Interviewer: The target is a DUF1904 domain-containing protein from Cohnella, possibly just one domain of it, with this sequence: MPHLLFRGVTPEQVRAISAPLVAELASVCRCPEDYIMLECLHTTALFGGEIVPSYPFVEVAWFDRGAEVRDLAAACIDRHVRSQGVPELEIAFRNYERESYYANGERLGEPAEEPAKRDAEALLEENKRLKDELHKARKAIQSKSGVSGSSMSSKLYDALRE

The starting design, a 67-residue minibinder, reads: GPSRAERVIRAIRAANERPREGIRQIIREIESSPGLSPSRVKRLQERLDRLARYLDAAVEALIEALR

Computed backbone of the complex, before any changes:
Amino acid sequence: MPHLLFRGVTPEQVRAISAPLVAELASVCRCPEDYIMLECLHTTALFGGEIVPSYPFVEVAWFDRGAEVRDLAAACIDRHVRSQGVPELEIAFRNYERESYYANGERLGEPAEEPAKRDAEALLEENKRLKDELHKARKAIQSKSGVSGSSMSSKLYDALRE
Amino acid sequence: GPSRAERVIRAIRAANERPREGIRQIIREIESSPGLSPSRVKRLQERLDRLARYLDAAVEALIEALR
Repeated sequence: MPHLLFRGVTPEQVRAISAPLVAELASVCRCPEDYIMLECLHTTALFGGEIVPSYPFVEVAWFDRGAEVRDLAAACIDRHVRSQGVPELEIAFRNYERESYYANGERLGEPAEEPAKRDAEALLEENKRLKDELHKARKAIQSKSGVSGSSMSSKLYDALRE
Repeated sequence: GPSRAERVIRAIRAANERPREGIRQIIREIESSPGLSPSRVKRLQERLDRLARYLDAAVEALIEALR
């Protein structure tokens, strides 16, 4: 759900473009038009102890759609906003994370696994591989001592080359 | 501070260098020899047994740390 937060752009300017902007942006994002929220932030900018005009700036908060879609969305927003006599515009994107986004009290995604759990699973997998190699080494020792058949030596050599 | 699980995992990651290298050394000894004497077989088997006990203990400690 893309949220467009406008700074230094008037509600009248946004209203004038809202229909065509939402239609085009919905096509770019491949989402329903009612997922796109346009909000004008009333800001007071200060510089050197003085109140100054707020710089035109659009913050897009959304779920990441990759660089290609982001570039298209930025171009779309820039063209529509600057068509209203806004001479300069900056646009920045901020990504929501599904595991930290809630709708009606429900989280959209699972929490990320703890790094410790991931690390432990990797070590278990490594130790499984080391136990397999150890078993093959035992069979090779027996084969070279004449305790078991030569076919085990052949299998060990094949496994060690992989 | 690090949790108990994090401390166990760090210790095992550091200690796993020994069994990894130990098994490689044993394989190199087997490959470089046309045959193995009974005393050499006994020594190699004892080294593998120690490595096996470490690997089993490490697996048990990892499973317990994740509980």

How does it sit?

Designer: The structures and binding outcomes here all come from computation, and none has been measured. The binder's two helices lie along a helical stretch of the target, roughly Ala116 to Ser145; any residue numbered above 67 is the target's. On the first helix, Ile9, Ile12, Ile23 and Ile30 cover a strip running from Leu123 through Leu130 and Leu134 to Ile141. The connecting loop meets Lys144, and the second helix runs back along the strip. Four salt bridges flank it: Arg13 with Asp119, Arg20 with Glu126, Asp49 with Arg138, and Asp56 with Lys131.

Interviewer: What does Ile23→Trp + Ile30→Gly do?

Designer: Ile23 rests against the target's Leu130, Glu133 and Leu134, and Ile30 against Ala140, Ile141 and Lys144. The pair is predicted to be severely damaging, and the variant has no reliable placement on the target. Tryptophan may crowd one site while glycine empties the other and loosens the helix.

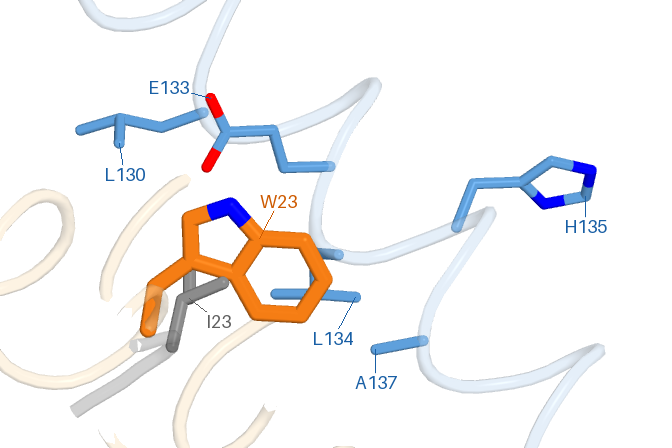
Ile23→Trp near Leu130, Glu133 and Leu134, with the variant overlaid on the earlier pose, the old side chain gray, the new orange and target residues blue. The close-ups each come from a single predicted structure, whose polar contacts are dashed; a bond that most other predictions lack is treated as absent in the text.

Interviewer: And Ile30→Glu + Gln45→Trp?

Designer: Ile30 has those same neighbors, while Gln45, on the second helix, grazes Ile141. This is a poorer predicted binder. Glu30 adds a salt bridge to Lys144, and Trp45 reaches Arg138 and Leu160. Putting a charge against nonpolar Ala140 and Ile141 may cost more than these additions repay.

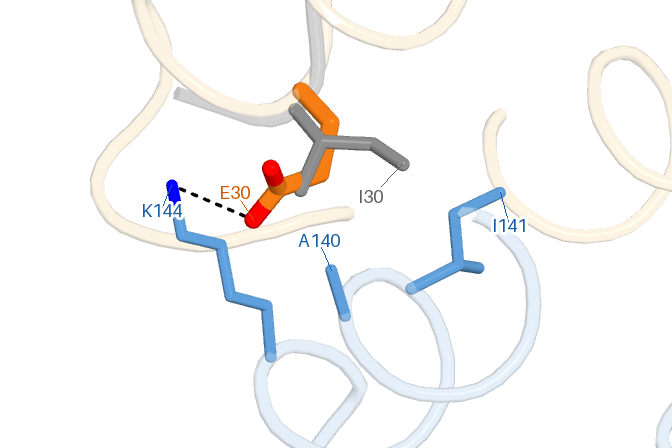
Ile30→Glu with Ala140, Ile141 and Lys144, the old binder overlaid on the new pose.

Interviewer: How about Leu36→Ile + Leu44→Phe?

Designer: Both leucines touch the target's Ile141, and Leu36, in the loop, also meets Lys144. The variant is predicted to stabilize the complex and becomes the current lead. Ile36 keeps Lys144, Phe44 keeps Ile141, and the binder's Pro19 now meets Leu130. The larger ring may cover Ile141 more fully, though either substitution could be responsible.

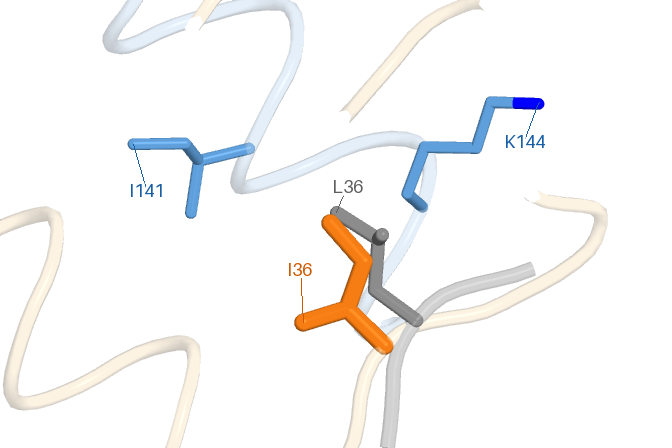
Leu36→Ile beside Ile141 and Lys144.

Interviewer: What follows from Ile30→Leu + Ile36→Met?

Designer: Ile30 lies against Ala140, Ile141 and Lys144, and Ile36 against Lys144. The result is expected to be a much weaker binder than the current lead. Leu30 trades Ala140 for Leu156, and Met36 reaches Ile141, but the pose shifts, separating Ile12 from Leu123 and Asn16 from Glu126. Reshaping this end apparently disturbs distant contacts.

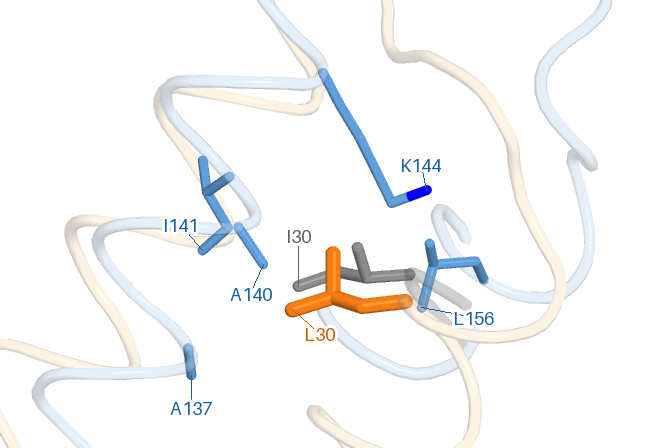
Ile30→Leu among Ala140, Ile141, Lys144 and Leu156, the old binder overlaid on the new pose.

Interviewer: And Ala5→Leu + Gln45→Asn?

Designer: Ala5, early in the first helix, makes no consistent contact, and Gln45 only brushes Ile141. Together the substitutions are predicted to boost binding, so this becomes the current lead. Leu5 reaches the target's Ala116 and Lys117, while Asn45 stays peripheral. Extending the nonpolar interface is a plausible reason, although leucine's contribution isn't isolated.

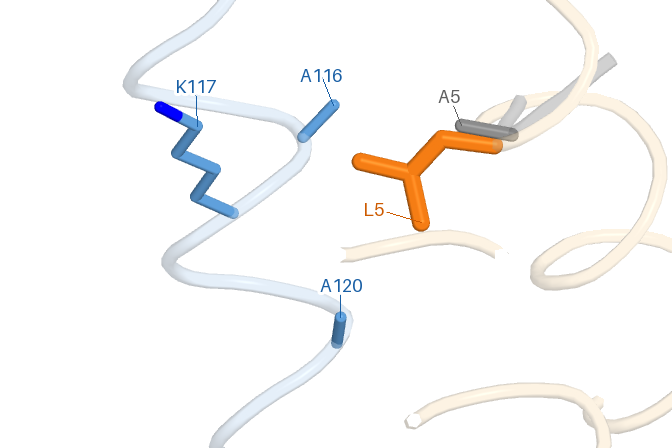
Ala5→Leu near Ala116, Lys117 and Ala120.

Interviewer: What about Leu5→Ile + Ile9→Met?

Designer: Leu5 covers Ala116 and Lys117, and Ile9 sits among Ala116, Asp119, Ala120 and Leu123. This pair is predicted to diminish binding. Met9 keeps those partners, but Ile5 hardly reaches Ala116. Arg13 loses its salt bridge, and Asn16 its hydrogen bonds to Glu126 and Asn127. Isoleucine branches nearer the backbone, which may shorten its useful reach at position 5.

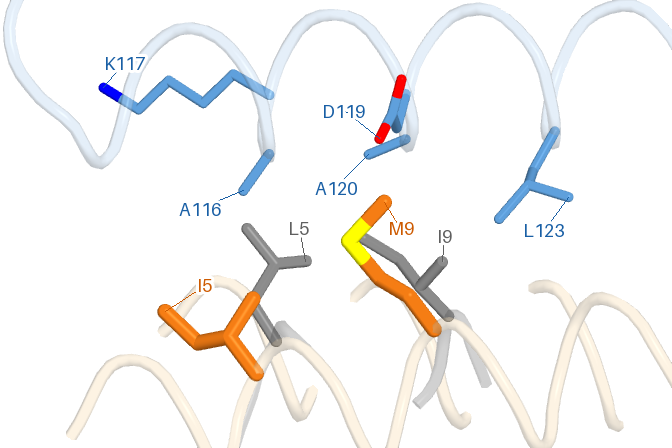
Leu5→Ile + Ile9→Met with Ala116, Lys117, Asp119, Ala120 and Leu123.

Interviewer: How does Pro19→Val + Ala52→Leu fare?

Designer: Pro19 touches the target's Leu130, and Ala52 its Leu134. The combination is predicted to be damaging. Val19 only skims Leu130, Leu52 meets Lys131 in place of Leu134, and Asn16 loses both hydrogen bonds. Position 52 may have little room for anything beyond alanine.

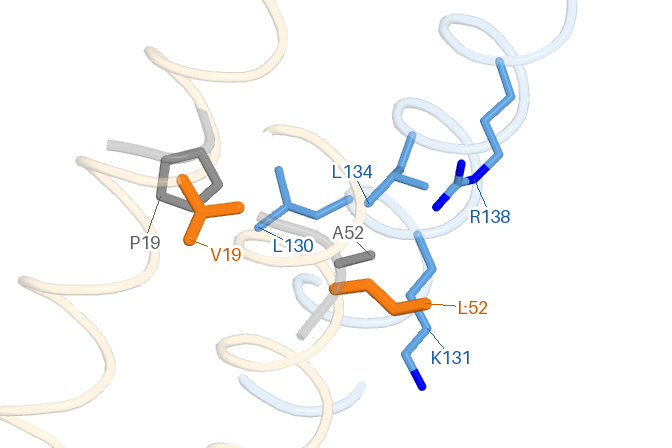
Pro19→Val + Ala52→Leu around Leu130, Lys131 and Leu134.

Interviewer: And Ile23→Asn + Asp56→Tyr?

Designer: Ile23 lies against Glu133 and Leu134, and Asp56 pairs with Lys131. The variant is predicted to destabilize the complex greatly. Asn23 forms hydrogen bonds to Glu133 and the backbone of Leu130, but Tyr56 finds no lasting partner. Those bonds probably cannot compensate for a lost salt bridge and a polar group in the nonpolar strip.

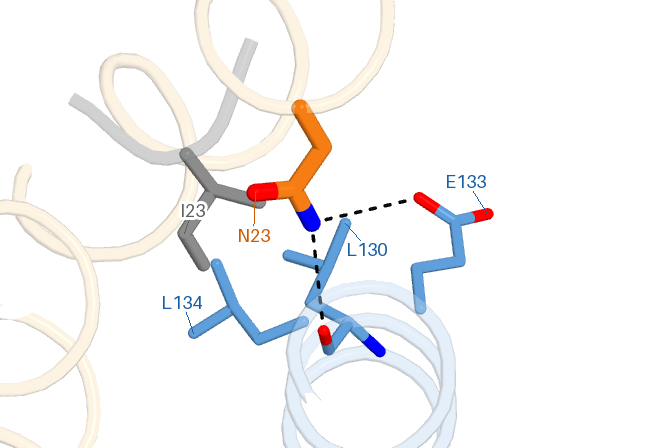
Ile23→Asn with Leu130, Glu133 and Leu134.

Interviewer: What happens with Leu5→Phe + Val59→Ile?

Designer: Leu5 meets Ala116 and Lys117, and Val59, on the second helix, meets Leu124. This is expected to be a weaker binder. Phe5 adds Glu113, and Ile59 adds Asn127 and Lys128, while Ile9 loses Ala116. The extra bulk mostly reaches polar residues, where nonpolar side chains may gain little.

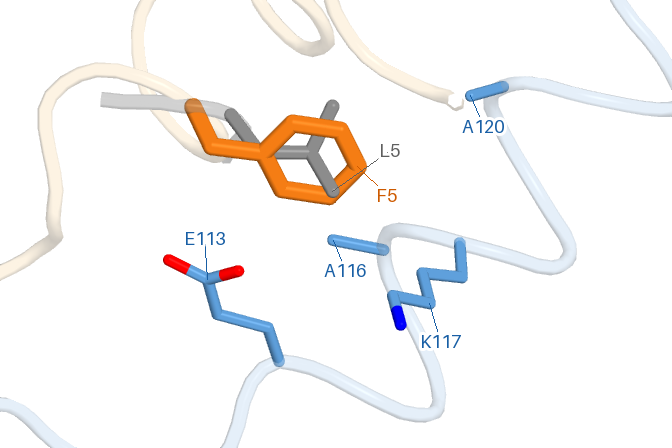
Leu5→Phe near Glu113, Ala116 and Lys117, the old binder overlaid on the new pose.

Interviewer: And Ile9→Pro + Asp49→Met?

Designer: Ile9 fills the patch around Ala120 and Leu123, and Asp49 pairs with Arg138. Here we get a far poorer predicted binder. Pro9 loses its hold on the target, and Met49 exchanges the salt bridge for contact with Leu156. Proline lacks the backbone hydrogen that a helix uses, so it may also distort the first helix.

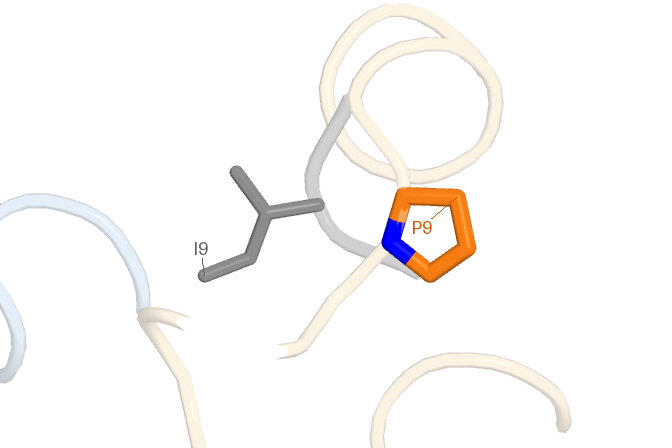
Ile9→Pro, with the old binder overlaid on the new pose and no target residue near enough to draw.

Interviewer: What of Ile30→Thr + Ala52→Val?

Designer: Ile30 contacts Ala140, Ile141 and Lys144, and Ala52 contacts Leu134. The substitutions are predicted to diminish binding. Both new residues keep those partners, though Asn16 loses Glu126 and Pro19 loses Leu130. Threonine offers less nonpolar surface, and valine may be a tight fit, but the contacts don't settle the cause.

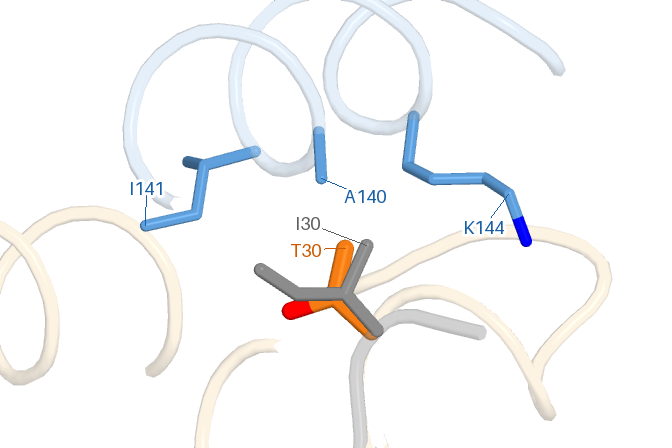
Ile30→Thr with Ala140, Ile141 and Lys144, the old binder overlaid on the new pose.

Interviewer: How about Ile12→Lys + Arg20→Gln?

Designer: Ile12 leans on the target's Leu123, while Arg20 pairs with Glu126 and lies across Leu130. This is predicted to be highly damaging. Lys12 makes no persistent contact, and Gln20 keeps Leu130 without the salt bridge. Losing nonpolar cover and a charge pair together probably explains it.

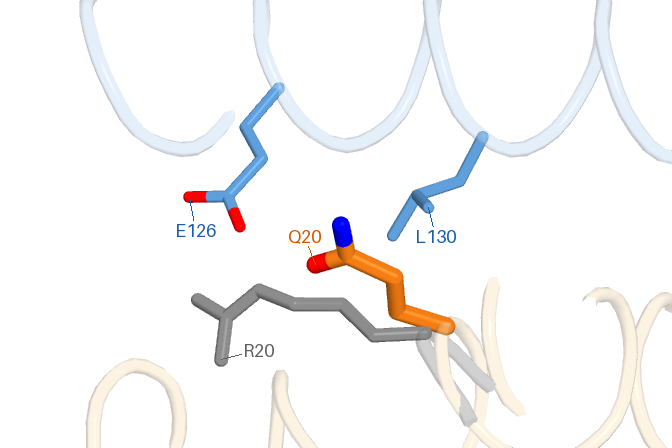
Arg20→Gln beside Glu126 and Leu130, the old binder overlaid on the new pose.

Interviewer: And Arg20→Tyr + Val41→Phe?

Designer: Arg20 serves Glu126 and Leu130, and Val41, early in the second helix, touches Ile141. The variant is expected to be a much weaker binder. Tyr20 meets Leu130 and Glu133, and Phe41 meets Ile141 and Ser145. Glu126 loses its bonds to both position 20 and Asn16. As with glutamine, the missing positive charge is a likely cost.

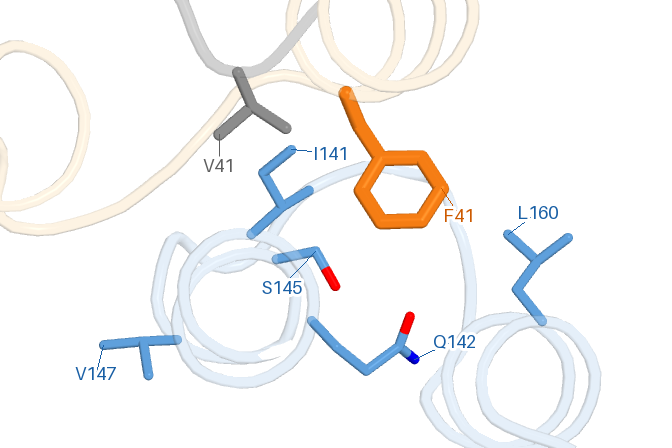
Val41→Phe near Ile141, Gln142, Ser145 and Val147.

Interviewer: What does Ile9→Met + Ile12→Phe do?

Designer: Both isoleucines cover Leu123, and Ile9 also touches Ala116, Asp119 and Ala120. The pair is predicted to destabilize the complex sharply. Phe12 adds Asn127, but Met9 loses both alanines and Leu5 loses Ala116 and Lys117. The ring may prop this end of the helix away from the target, since Met9 keeps those alanines in the earlier variant with Ile12.

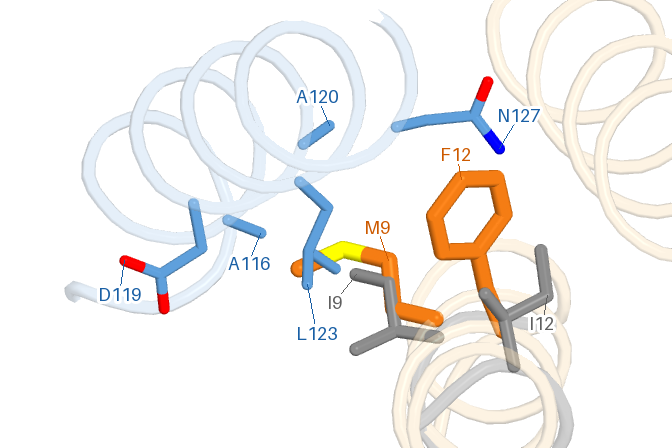
Ile9→Met + Ile12→Phe with Ala116, Asp119, Ala120, Leu123 and Asn127.

Interviewer: And Ile30→Val + Val41→Ala?

Designer: Ile30 and Val41 both contact the target's Ile141, one from each helix, and Ile30 also meets Ala140 and Lys144. Trimming them is predicted to diminish binding drastically, and no dependable arrangement of the complex emerges. Two smaller side chains may leave Ile141 too poorly covered.

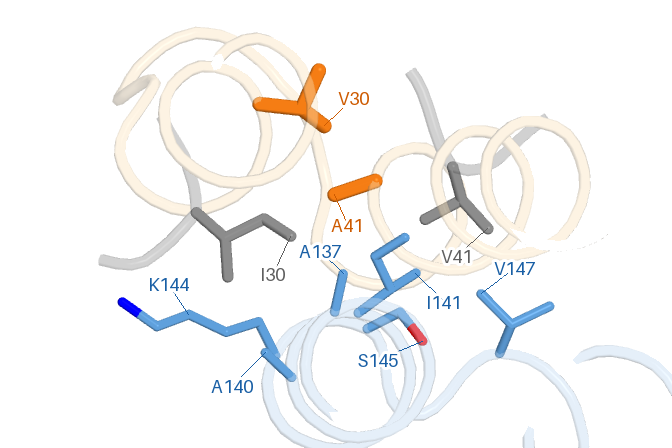
Ile30→Val + Val41→Ala around Ala140, Ile141 and Lys144, the variant overlaid on the earlier pose.

Interviewer: What about Leu48→Ile + Val59→Asp?

Designer: Leu48 sits among Leu134, Ala137 and Arg138, and Val59 touches Leu124. This variant is predicted to be advantageous and becomes the current lead. Ile48 keeps the same partners. Asp59 retains Leu124 while adding a hydrogen bond to Asn127 and a salt bridge to Lys131. An acid plausibly suits this polar edge better than valine or isoleucine, though Ile48 may contribute too.

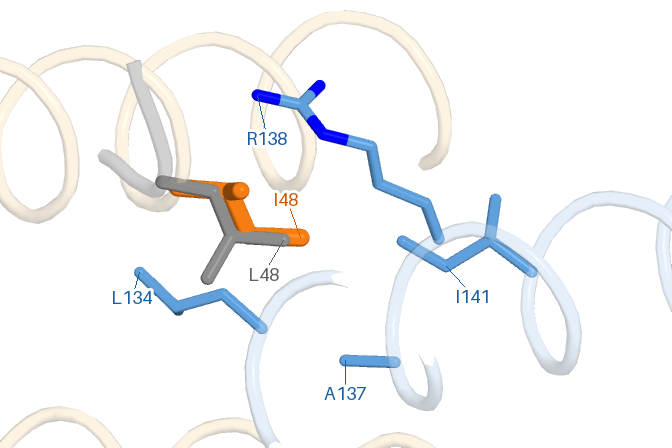
Leu48→Ile among Leu134, Ala137 and Arg138, the old binder overlaid on the new pose.

Interviewer: How does Glu31→Val + Leu55→Met compare?

Designer: Glu31 has a backbone hydrogen bond with Lys144, and Leu55 rests against Asn127, Leu130 and Lys131. The result is a poorer predicted binder than the current lead. Both new residues preserve those contacts, so the interface offers no clear explanation. Methionine's flexibility or valine's lower preference for helices might matter.

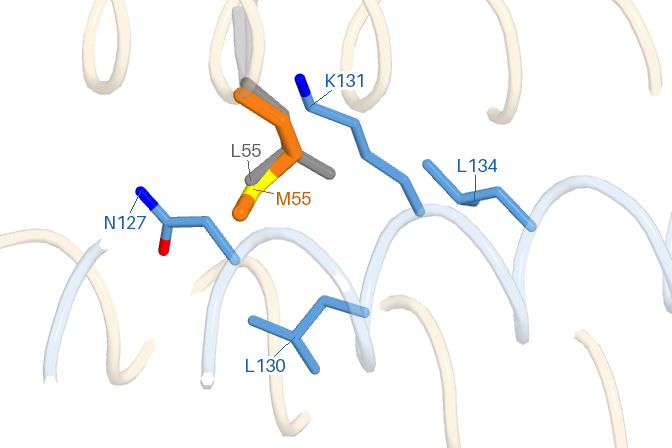
Leu55→Met with Asn127, Leu130 and Lys131.

Interviewer: And Glu31→Ala + Ile63→Tyr?

Designer: Glu31 makes that bond with Lys144, and Ile63, late in the second helix, grazes Leu124. These are predicted to be tolerated, with about the same outcome, and the current lead stays. Ala31 only brushes Lys144, while Tyr63 settles against Leu124. Both positions may be forgiving, or a loss and a gain may cancel.

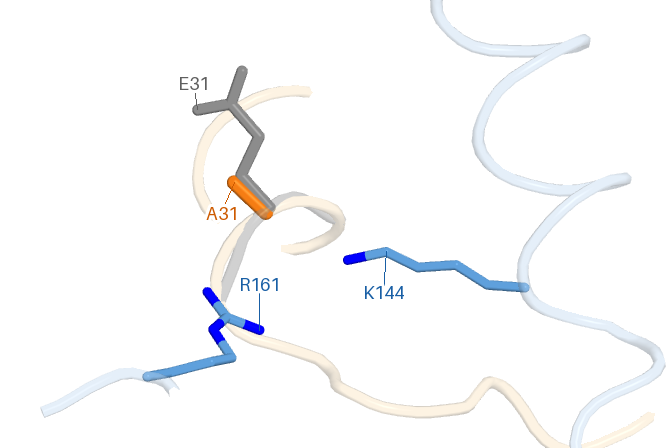
Glu31→Ala near Lys144 and Arg161, the old binder overlaid on the new pose.

Interviewer: What about Arg10→Leu + Leu66→Met?

Designer: Arg10 has no regular target partner, and Leu66 touches Lys117 and Ala120. Predicted binding is essentially unchanged, so neither substitution is kept. Leu10 also stays clear of the target, and Met66 keeps only Ala120. Position 66 seems to accept either nonpolar side chain.

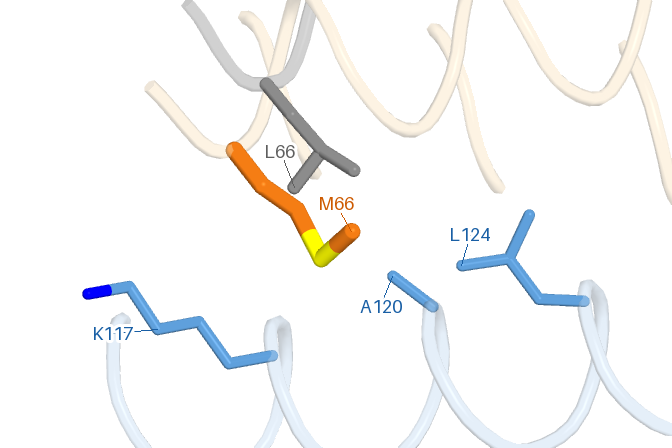
Leu66→Met beside Lys117, Ala120 and Leu124.

Interviewer: Which design comes out best overall?

Designer: The one carrying Ala5→Leu + Leu36→Ile + Leu44→Phe + Gln45→Asn + Leu48→Ile + Val59→Asp. It is expected to be a much stronger binder than the starting design, and its interface is predicted with confidence. Its sequence is: GPSRLERVIRAIRAANERPREGIRQIIREIESSPGISPSRVKRFNERIDRLARYLDAADEALIEALR

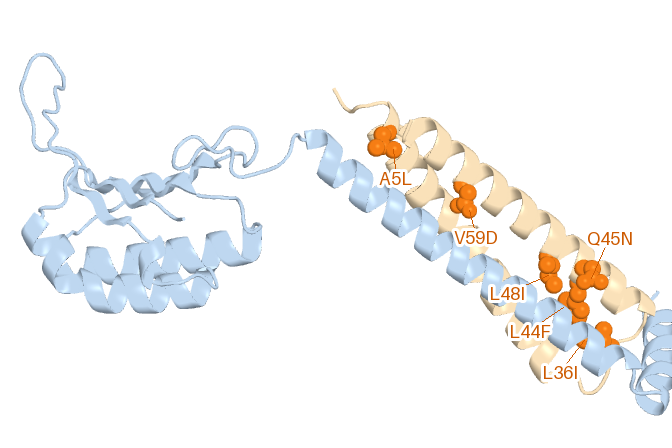
The whole final complex, with the target pale blue, the binder pale orange and side chains that differ from the start as orange spheres.

Interviewer: So what does this target want from a binder?

Designer: The predictions favor nonpolar side chains fitted closely along its helix, although the paired substitutions leave individual contributions uncertain. The binder's Leu5, Ile9, Ile12, Leu62 and Leu66 cover the stretch from Ala116 to Leu124. Ile23, Ile48 and Leu55 cover Leu130 and Leu134, with a small alanine preferred at 52. Ile30, Ile36, Val41 and Phe44 surround Ile141, and every variant replacing Ile30 is a poorer predicted binder.

Along the edges, they favor complementary charges: Arg13 and Arg20 for the target's Asp119 and Glu126, Asp49 for Arg138, and Asp56 and Asp59 for Lys131. Positions 10, 63 and 66 appear to allow some freedom.

They disfavor polar residues at 12, 23 and 30, shrinking the side chains around Ile141, proline at 9, and aromatic rings at 5, 12, 23 or 41. They also argue against giving up a salt bridge for bulk, since touching more target residues often leaves predicted binding weaker.